Reading a nanobody's grip on a PqqD chaperone

A glutamate sits on a helix of the target, a PqqD family peptide modification chaperone from Actinomycetota, where two loops of our starting nanobody meet. An arginine from CDR1 pairs with its charge, while a tyrosine from CDR3 hydrogen-bonds to it. Nearby, CDR3 runs along a target strand, backbone to backbone.

The target sequence: MTISADTVVGRADVVWRRTFDRVLVRVPGEGVVVELAGTAVALWDRVEQPCRFDDLCAELAGRHGADLGTVTADVAAAVGELTAGGVLDGG

The starting nanobody: QVQLQESGGGLVQAGGSLRLSCAASGRTFSIDTMGWFRQAPGKEREFVAAVKWSNGDTYNADSVKGRFTISRDNAKNTVSLQMNSLKPEDTAVYYCAADTRQGEFGDYIIYWGQGTQVTVSS

Structure prediction before any mutation:
């Protein structure tokens, strides 16, 4: 799935709890709890305010000293998964 | 997303056995590891056992080693936990967990089931 650079990514209307290094999310009507760890926590933190996809990727790449192309591919996969699950809104 | 359906919990006398099962459905192609954690009242959730999906390697916490056996059925995306020689100390809510990797960057998304109660009476 391709996400355009100007797609706005944000948090969906979910119940969540943030700890030092984790986020736990409960999506209304779903039977599972979703836990975010590693760089997925930084992604969650950045979209506290809605954020363009390209800005999100650039910021995460800069913060972690990582290749922008690699980060863009991985963030697209994570946003796709989390949007399909109702954790994030993406456009 | 991944959906998890747990079953097999219940009340059992010490020395008895139970078999827990957890079936994964939905976007299961990204599952890296599945397993079980447990949480007794007032305690932190602790690791029990896990199986790596790619090669079938299993891992057990020391506290259950030799008594609990985790197994998988890749065709059904199901993991089972055979619990033998149960002790009152094994009383807990048992949670199925599925760890999915989202690329090389280190994004971890973990799905937790709702839990199933295991009560071991003395």
């Amino acid at each position: 799935m391709t996400i355009s650079a100007d797609t706005v990514v944000g948090r969906a209307d979910v119940v969540w709890r943030r700890t030092f290094d984790r986020v736990l999310v409960r999506v209304p009507g779903e039977g599972v709890v979703v836990e975010l760890a590693g760089t997925a926590v930084a992604l969650w933190d950045r979209v506290e305010q809605p954020c363009r996809f390209d800005d999100l990727c650039a910021e995460l790449a800069g913060r972690h000293g990582a290749d922008l192309g690699t980060v863009t591919a991985d963030v697209a996969a994570a946003v796709g998964e989390l949007t399909a699950g109702g954790v994030l809104d993406g456009g | 997303q991944v959906q998890l359906q747990e079953s097999g919990g219940g009340l059992v006398q010490a020395g008895g056995s139970l078999r827990l099962s957890c079936a994964a459905s939905g976007r299961t192609f990204s599952i890296d590891t599945m397993g079980w954690f447990r949480q007794a009242p007032g305690k932190e959730r602790e690791f029990v056992a896990a199986v790596k999906w790619s090669n079938g390697d299993t891992y057990n916490a020391d506290s259950v080693k030799g008594r609990f056996t985790i197994s998988r059925d890749n065709a059904k995306n199901t993991v089972s936990l055979q619990m033998n020689s149960l002790k009152p100390e094994d009383t807990a809510v048992y949670y199925c967990a599925a760890d999915t990797r989202q690329g090389e960057f280190g994004d971890y998304i973990i799905y937790w089931g709702q839990g199933t109660q295991v009560t071991v009476s003395s």

That glutamate is the target's Glu81. Numbering is sequential along each chain, not by an antibody scheme. Every structure and outcome here comes from computation, with no assay behind it. Each variant is compared with the reference, the best design so far, which at first is the starting nanobody. Substitutions are always in the binder, and in CDR3 unless noted.

We begin with Asp107→Ala and Ile109→Gly. Asp107 hydrogen-bonds to the target's Thr39 and Ala40, and Ile109 rests against its Leu36, Glu81 and Leu82. This variant is predicted to bind far less tightly than the reference. The model cannot place it reliably, so there are no new contacts to read. Both substitutions remove side-chain bulk, and either could be responsible.

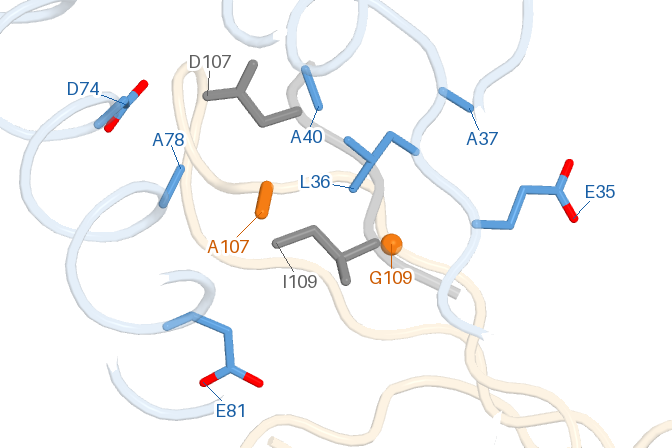
Asp107→Ala and Ile109→Gly laid onto the reference pose near the target's Leu36, Ala40 and Glu81, with old side chains gray, new ones orange and target residues blue. Only one of the repeated predictions is pictured each time, with dashes for its possible hydrogen bonds; the discussion ignores those that don't recur across predictions.

Next come Gly103→Asp, Phe105→Asn and Gly106→Tyr. Phe105 nestles among the target's Thr39, His64, Ala66, Val71 and Asp74, while Gly103 grazes Asp74 and Gly106 skims Ala37 to Thr39. The likely effect is much weaker predicted binding, with no dependable pose. Losing the ring, crowding a glycine position and putting an acid near Asp74 are all plausible costs.

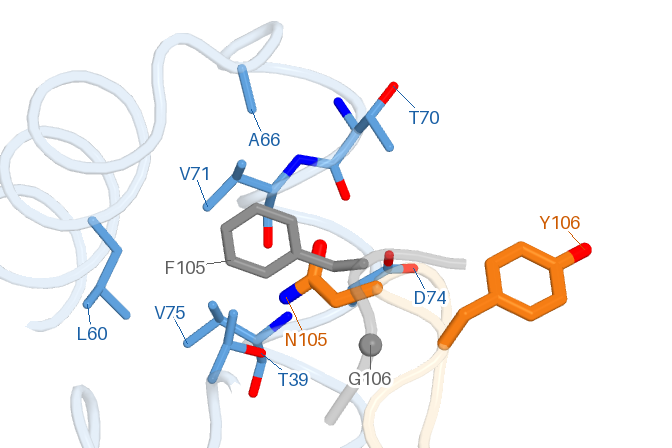
Phe105→Asn and Gly106→Tyr laid onto the reference pose by the target's Thr39, Val71 and Asp74.

Ile109→Val shortens the side chain that meets the target's Leu36, Glu81 and Leu82. On the prediction, I'd call it a heavy loser. The binder's placement becomes uncertain after losing just one methyl group, which suggests that this spot needs careful filling.

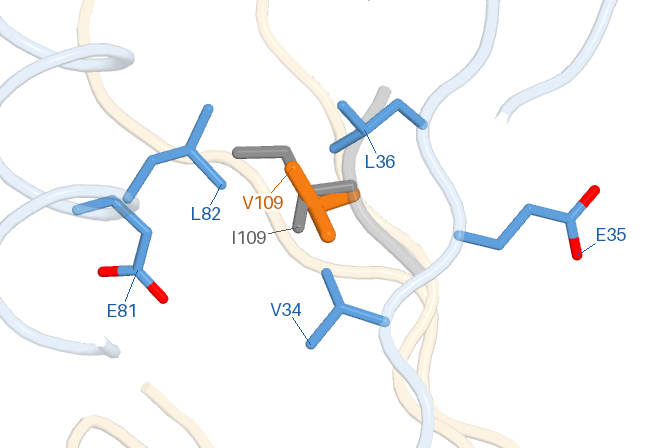
Ile109→Val laid onto the reference pose by the target's Leu36, Glu81 and Leu82.

Another variant combines Phe105→Leu, Tyr108→Arg and Ile109→Val. Phe105 lies by the target's His64 and Val71, Tyr108 pairs backbones with its Ala37, and Ile109 meets its Leu36. Evaluated in the model, the set hurts binding badly and yields no trustworthy complex. Since Ile109→Val does that alone, we learn little about the other two.

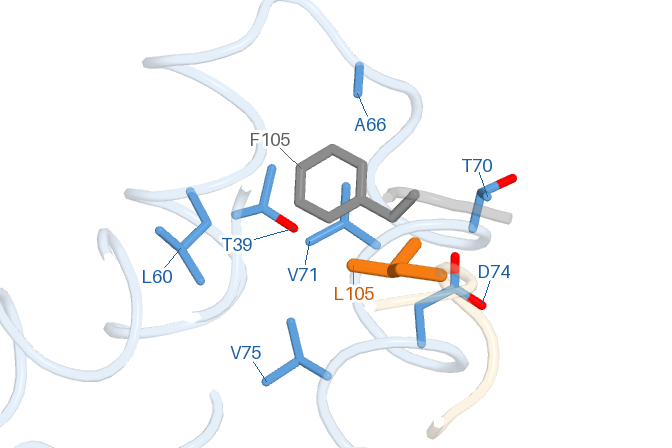
Phe105→Leu laid onto the reference pose near the target's Thr39, Ala66 and Val71.

Ile109→Leu keeps the size of the side chain facing the target's Leu36 and Leu82 but moves its branch point. My reading of the prediction is that it weakens binding greatly. No firm pose emerges, so I infer that shape matters here as well as greasiness.

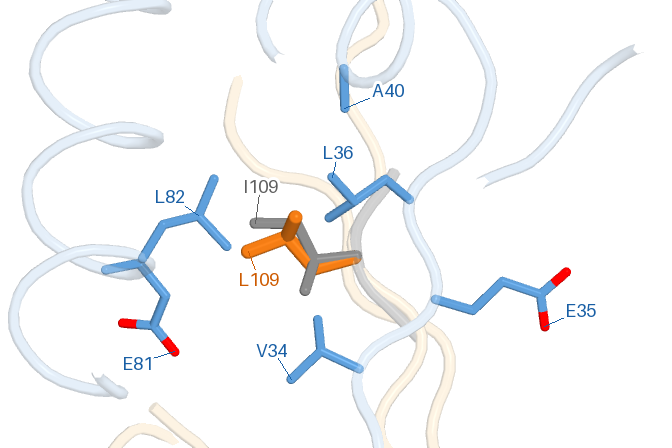
Ile109→Leu beside the target's Leu36, Glu81 and Leu82.

Now take Gly103→Leu, Glu104→Asp and Ile110→Val. Gly103 brushes the target's Asp74, Glu104 hydrogen-bonds to it through the backbone, and Ile110 pairs backbones with the target's Glu35. This variant is expected to bind much less tightly. Its position is unresolved, and the original contacts do not explain which substitution is costly.

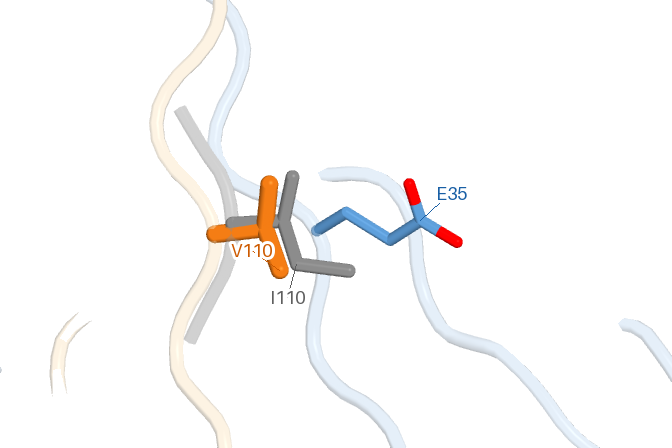
Ile110→Val next to the target's Glu35.

Gln102→Gly, Asp107→Leu and Ile109→Pro arrive together. Gln102 lightly touches the target's Asp74, Ala77 and Glu81, Asp107 bonds to its Thr39, and Ile109 leans on its Leu36. The computed effect is far weaker binding, with no settled pose. Proline may distort the stretch that follows the target strand, though it is not tested alone.

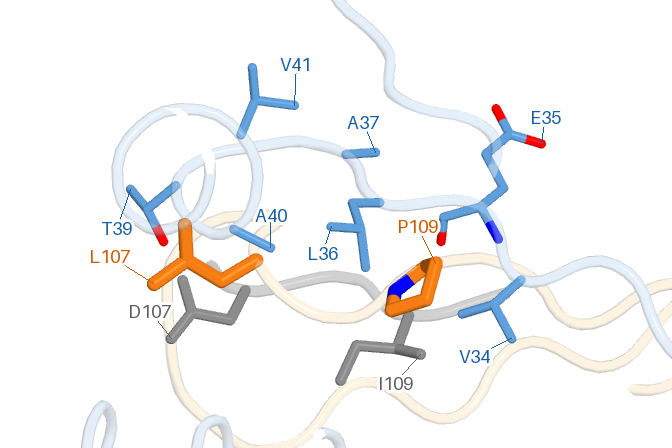
Asp107→Leu and Ile109→Pro laid onto the reference pose along the target's Leu36, Ala37, Thr39 and Ala40.

In CDR1, Arg27→Gln changes the residue that forms a salt bridge with the target's Glu81. I'd call this a big loser for predicted binding. The model finds no convincing arrangement. Glutamine is neutral, so the starting design probably depends on that charge pair.

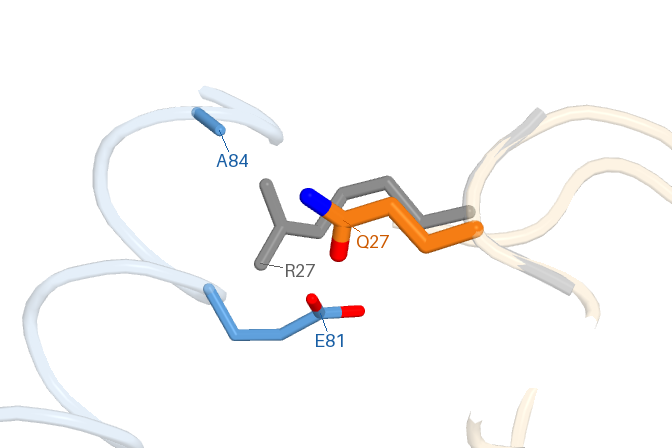
Arg27→Gln laid onto the reference pose near the target's Glu81 and Ala84.

Asp107→Met replaces the acid that hydrogen-bonds to the target's Thr39 and Ala40. In the model, it helps binding enormously. Met107 keeps the backbone bond to Thr39 and reaches past Ala40 to the target's Leu43, Val75 and Ala78. The binder's Phe105 and Gly106 also gain backbone bonds to Thr39, and Phe105 now touches the target's Leu60. A flexible, nonpolar chain seems to suit this oily recess much better than a charge does. This variant becomes the reference.

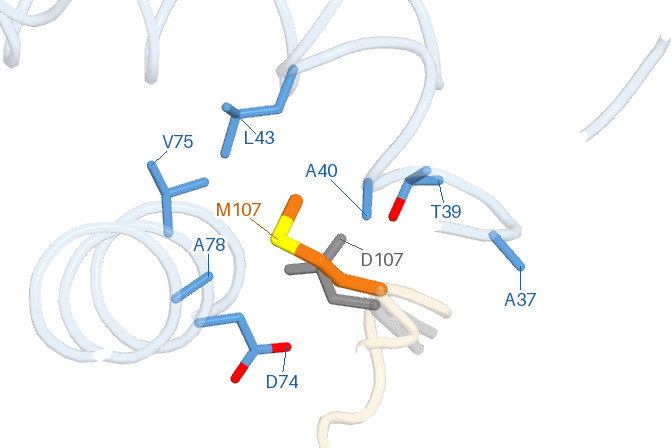
Asp107→Met among the target's Thr39, Ala40, Leu43, Val75 and Ala78.

On that background come Gly103→Asp, Met107→Ala and Ile110→Leu. Gly103 sits by the target's Asp74, Met107 reaches its Leu43, and Ile110 lies along its Glu35. I read the prediction as a severe weakening of binding. The pose is uncertain, but an emptied recess and repulsion from Asp74 could both contribute.

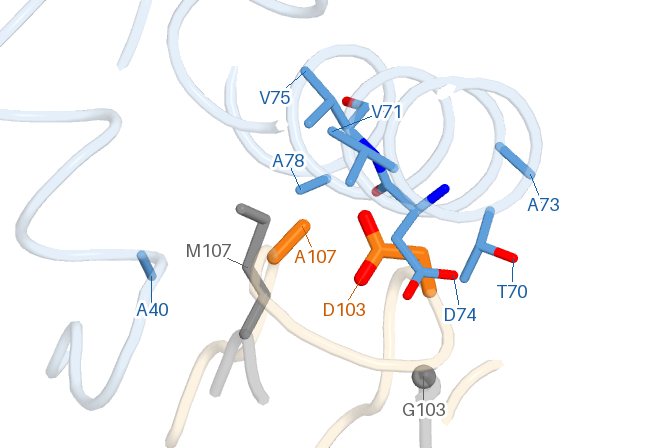
Met107→Ala and Gly103→Asp laid onto the reference pose near the target's Ala40, Asp74 and Ala78.

Ile109→Thr alters a side chain that now contacts the target's Leu36, Ala78 and Leu82. The variant is predicted to bind less tightly than the reference. Thr109 stays in place but only brushes Leu36, Leu82 and their neighbours. Being smaller and more polar, it probably fills this hydrophobic spot poorly.

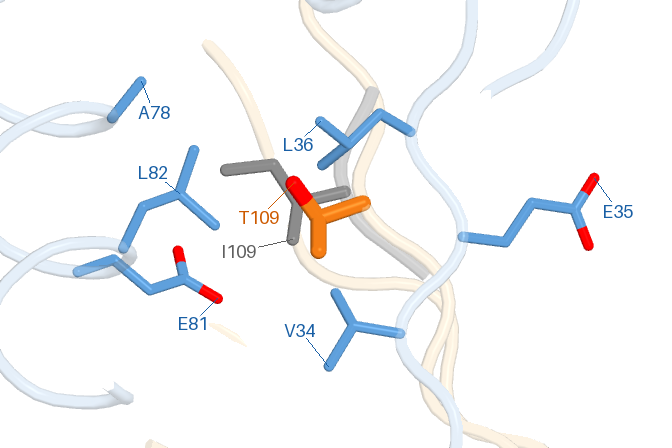
Ile109→Thr facing the target's Leu36, Ala78 and Leu82.

Consider Phe105→Glu, Met107→Thr and Ile110→Leu. Phe105 lies against the target's Leu60, Val71 and Asp74, Met107 against its Leu43, and Ile110 against its Glu35. Binding is expected to get much weaker, and no reliable pose appears. An acid in a largely nonpolar pocket beside Asp74 is one suspect among the three.

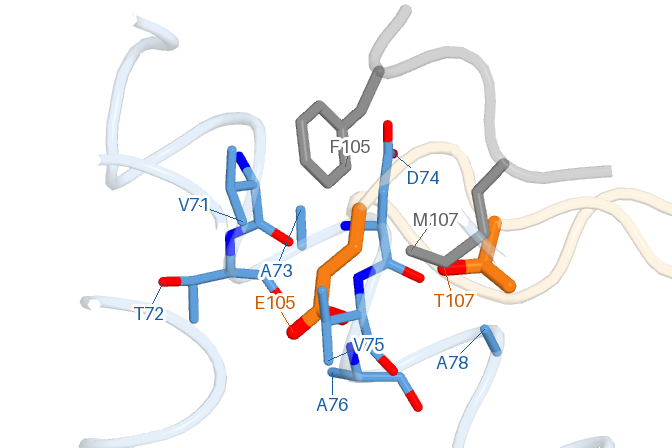
Phe105→Glu and Met107→Thr laid onto the reference pose by the target's Val71, Asp74, Val75 and Ala78.

Then there are Met107→Tyr, Tyr108→Phe and Tyr111→Arg. Met107 occupies the recess, Tyr108 covers the target's Ala37 and Gly38, and Tyr111 touches its Val34 and hydrogen-bonds to its Glu81. Going by the model, I'd call the trio a decisive loser. It cannot be placed with confidence. A rigid ring may not fit at 107, or the Tyr111 contacts may be missed.

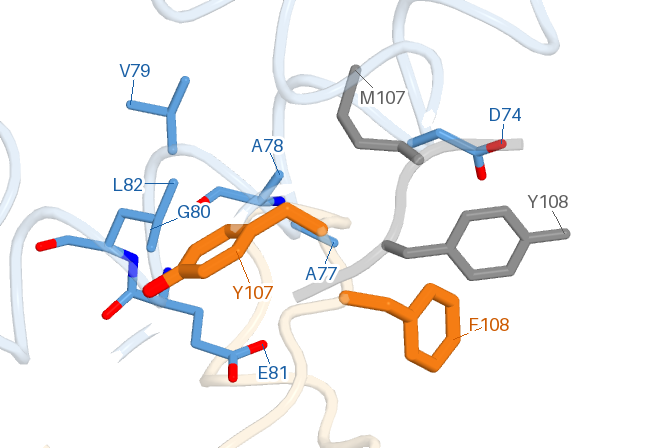
Met107→Tyr and Tyr108→Phe laid onto the reference pose near the target's Asp74, Ala78 and Glu81.

Tyr108→Ser takes away the ring over the target's Ala37 and Gly38. Evaluated computationally, it hurts binding. Ser108 keeps its backbone bond and contact with Ala37 but loses Gly38, suggesting that the ring adds useful cover beyond the strand pairing.

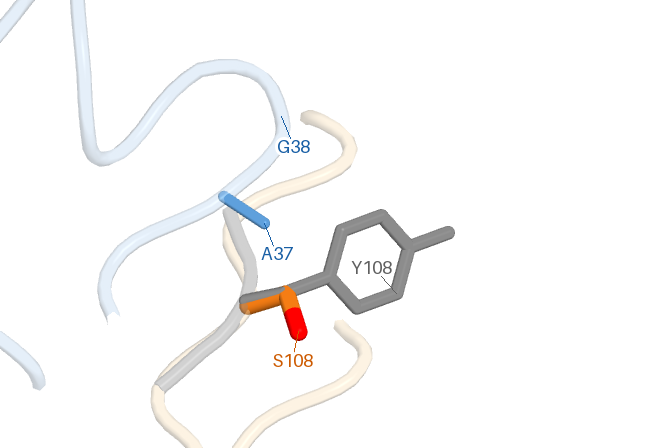
Tyr108→Ser beside the target's Ala37 and Gly38.

Arg101→Ile, Phe105→Met and Ile110→Lys change a glancing contact with the target's Asp74, the ring by its Leu60 and Ala66, and the partner of its Glu35. My reading is that they weaken predicted binding. Lys110 keeps the strand pairing, Ile101 makes no lasting contact, and Met105 misses Leu60 and Ala66. The binder also loses hydrogen bonds from Gly106 and Met107 to the target's Thr39, and from Thr100 to its Glu81. Poorer filling at 105 may loosen the loop, though the blame could be shared.

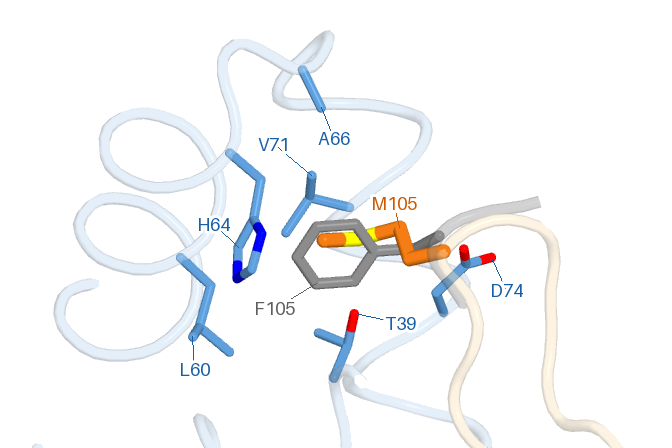
Phe105→Met among the target's Thr39, Leu60, His64, Ala66 and Val71.

Asp99→Leu, Gly103→Tyr and Met107→Val involve a residue with no stable target contact, one skimming the target's Asp74, and the occupant of the recess. This variant is predicted to bind more tightly than the reference. Tyr103 lies against the target's Asp74 and Ala77, Leu99 stays clear, and Val107 retains only the target's Thr39 and Ala40. Elsewhere, the binder's Ser30 replaces Thr100 in bonding to Glu81, and its Glu104 meets the target's Thr70. The new ring may outweigh the shallower fit at 107, but no variant isolates it. All three substitutions enter the reference.

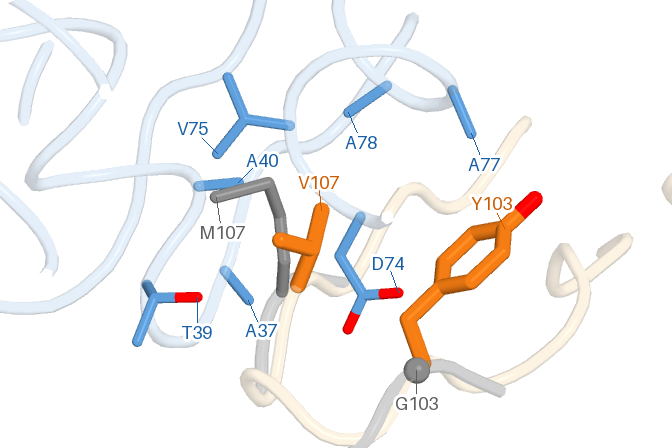
Met107→Val and Gly103→Tyr near the target's Ala40, Asp74, Ala77 and Ala78.

Tyr103→Ile and Ile110→Pro alter the ring on the target's Asp74 and Ala77 and the residue paired with its Glu35. The expected effect is far weaker binding, without a credible pose. Proline has no backbone NH to donate and probably disrupts the pairing, though losing the ring may also count.

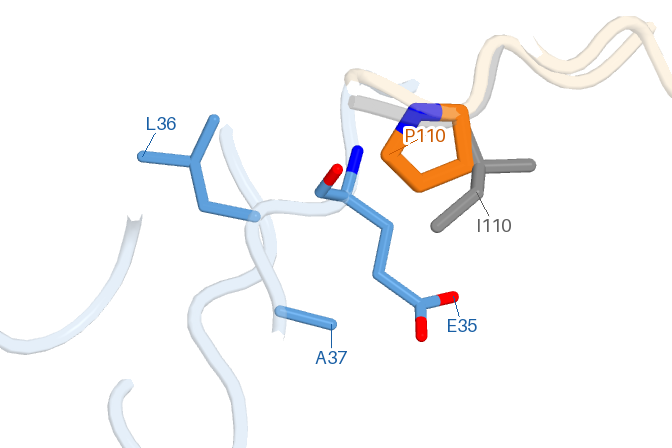
Ile110→Pro laid onto the reference pose along the target's Glu35, Leu36 and Ala37.

Arg27→Phe in CDR1 comes with Val107→Met. In this reference, Arg27 rests on the target's Ala84 with no salt bridge to Glu81, and Val107 touches its Thr39 and Ala40. I'd call the pair a winner for predicted binding. Met107 again reaches the target's Leu43 and Ala78, while Phe27 has no persistent contact. The binder's Val2 gains contacts with the target's Glu30, Gly31 and Val32, though its Gln1, Ser30 and Glu104 lose theirs with Gly85, Glu81 and Thr70, respectively. Refilling the recess may help, and arginine may be dispensable once its salt bridge is gone, but the effects cannot be separated. Both substitutions are kept.

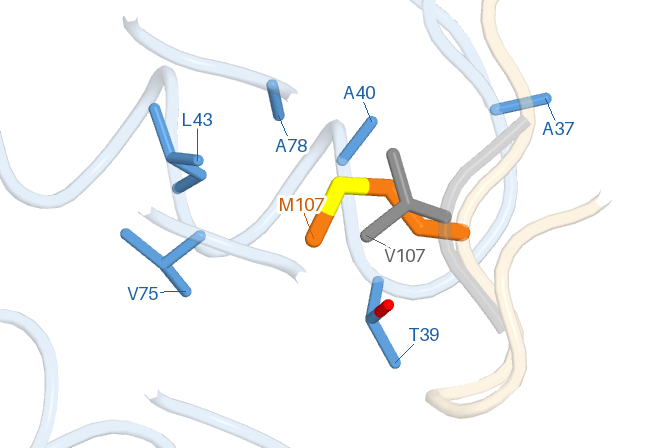
Val107→Met among the target's Ala40, Leu43, Val75 and Ala78.

That variant is the best overall, with a confidently modelled interface and far better predicted binding than the start. It carries Arg27→Phe, Asp99→Leu, Gly103→Tyr and Asp107→Met.

The final sequence: QVQLQESGGGLVQAGGSLRLSCAASGFTFSIDTMGWFRQAPGKEREFVAAVKWSNGDTYNADSVKGRFTISRDNAKNTVSLQMNSLKPEDTAVYYCAALTRQYEFGMYIIYWGQGTQVTVSS

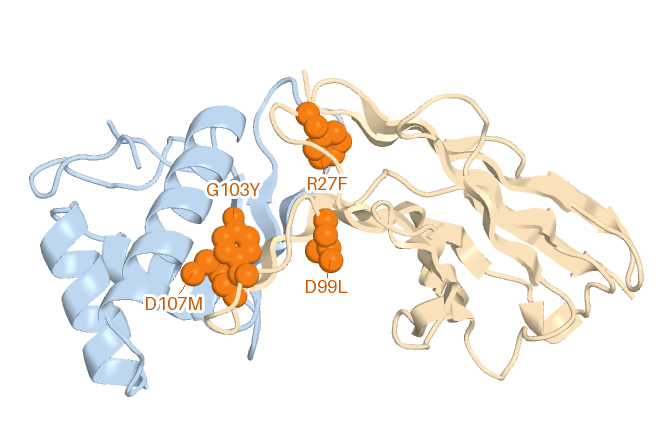
The whole final complex, with the target pale blue, the binder pale orange and side chains that differ from the start as orange spheres.

The predictions favor a binder that pairs its backbone with the target's Val33, Glu35 and Ala37, here through Trp112, Ile110 and Tyr108, and then sets nonpolar side chains against the helices. Methionine at binder position 107, reaching the target's Leu43 and Ala78, is the best-supported gain. Position 109 favors isoleucine against the target's Leu36 and Leu82, and position 108 favors tyrosine over serine. With less direct evidence, they favor Phe105 by the target's Leu60 and Val71, Tyr103 along its Asp74 and Ala77, and hydrogen-bond partners for its Glu81, supplied in the final design by Thr100, Tyr103 and Tyr111.

They argue against a charge in the recess at 107, against even conservative substitutions at 109, and against removing Arg27 while it still pairs with the target's Glu81. Prolines in the paired strand and added acids near the target's Asp74 also look worth avoiding, though both appear only alongside other substitutions.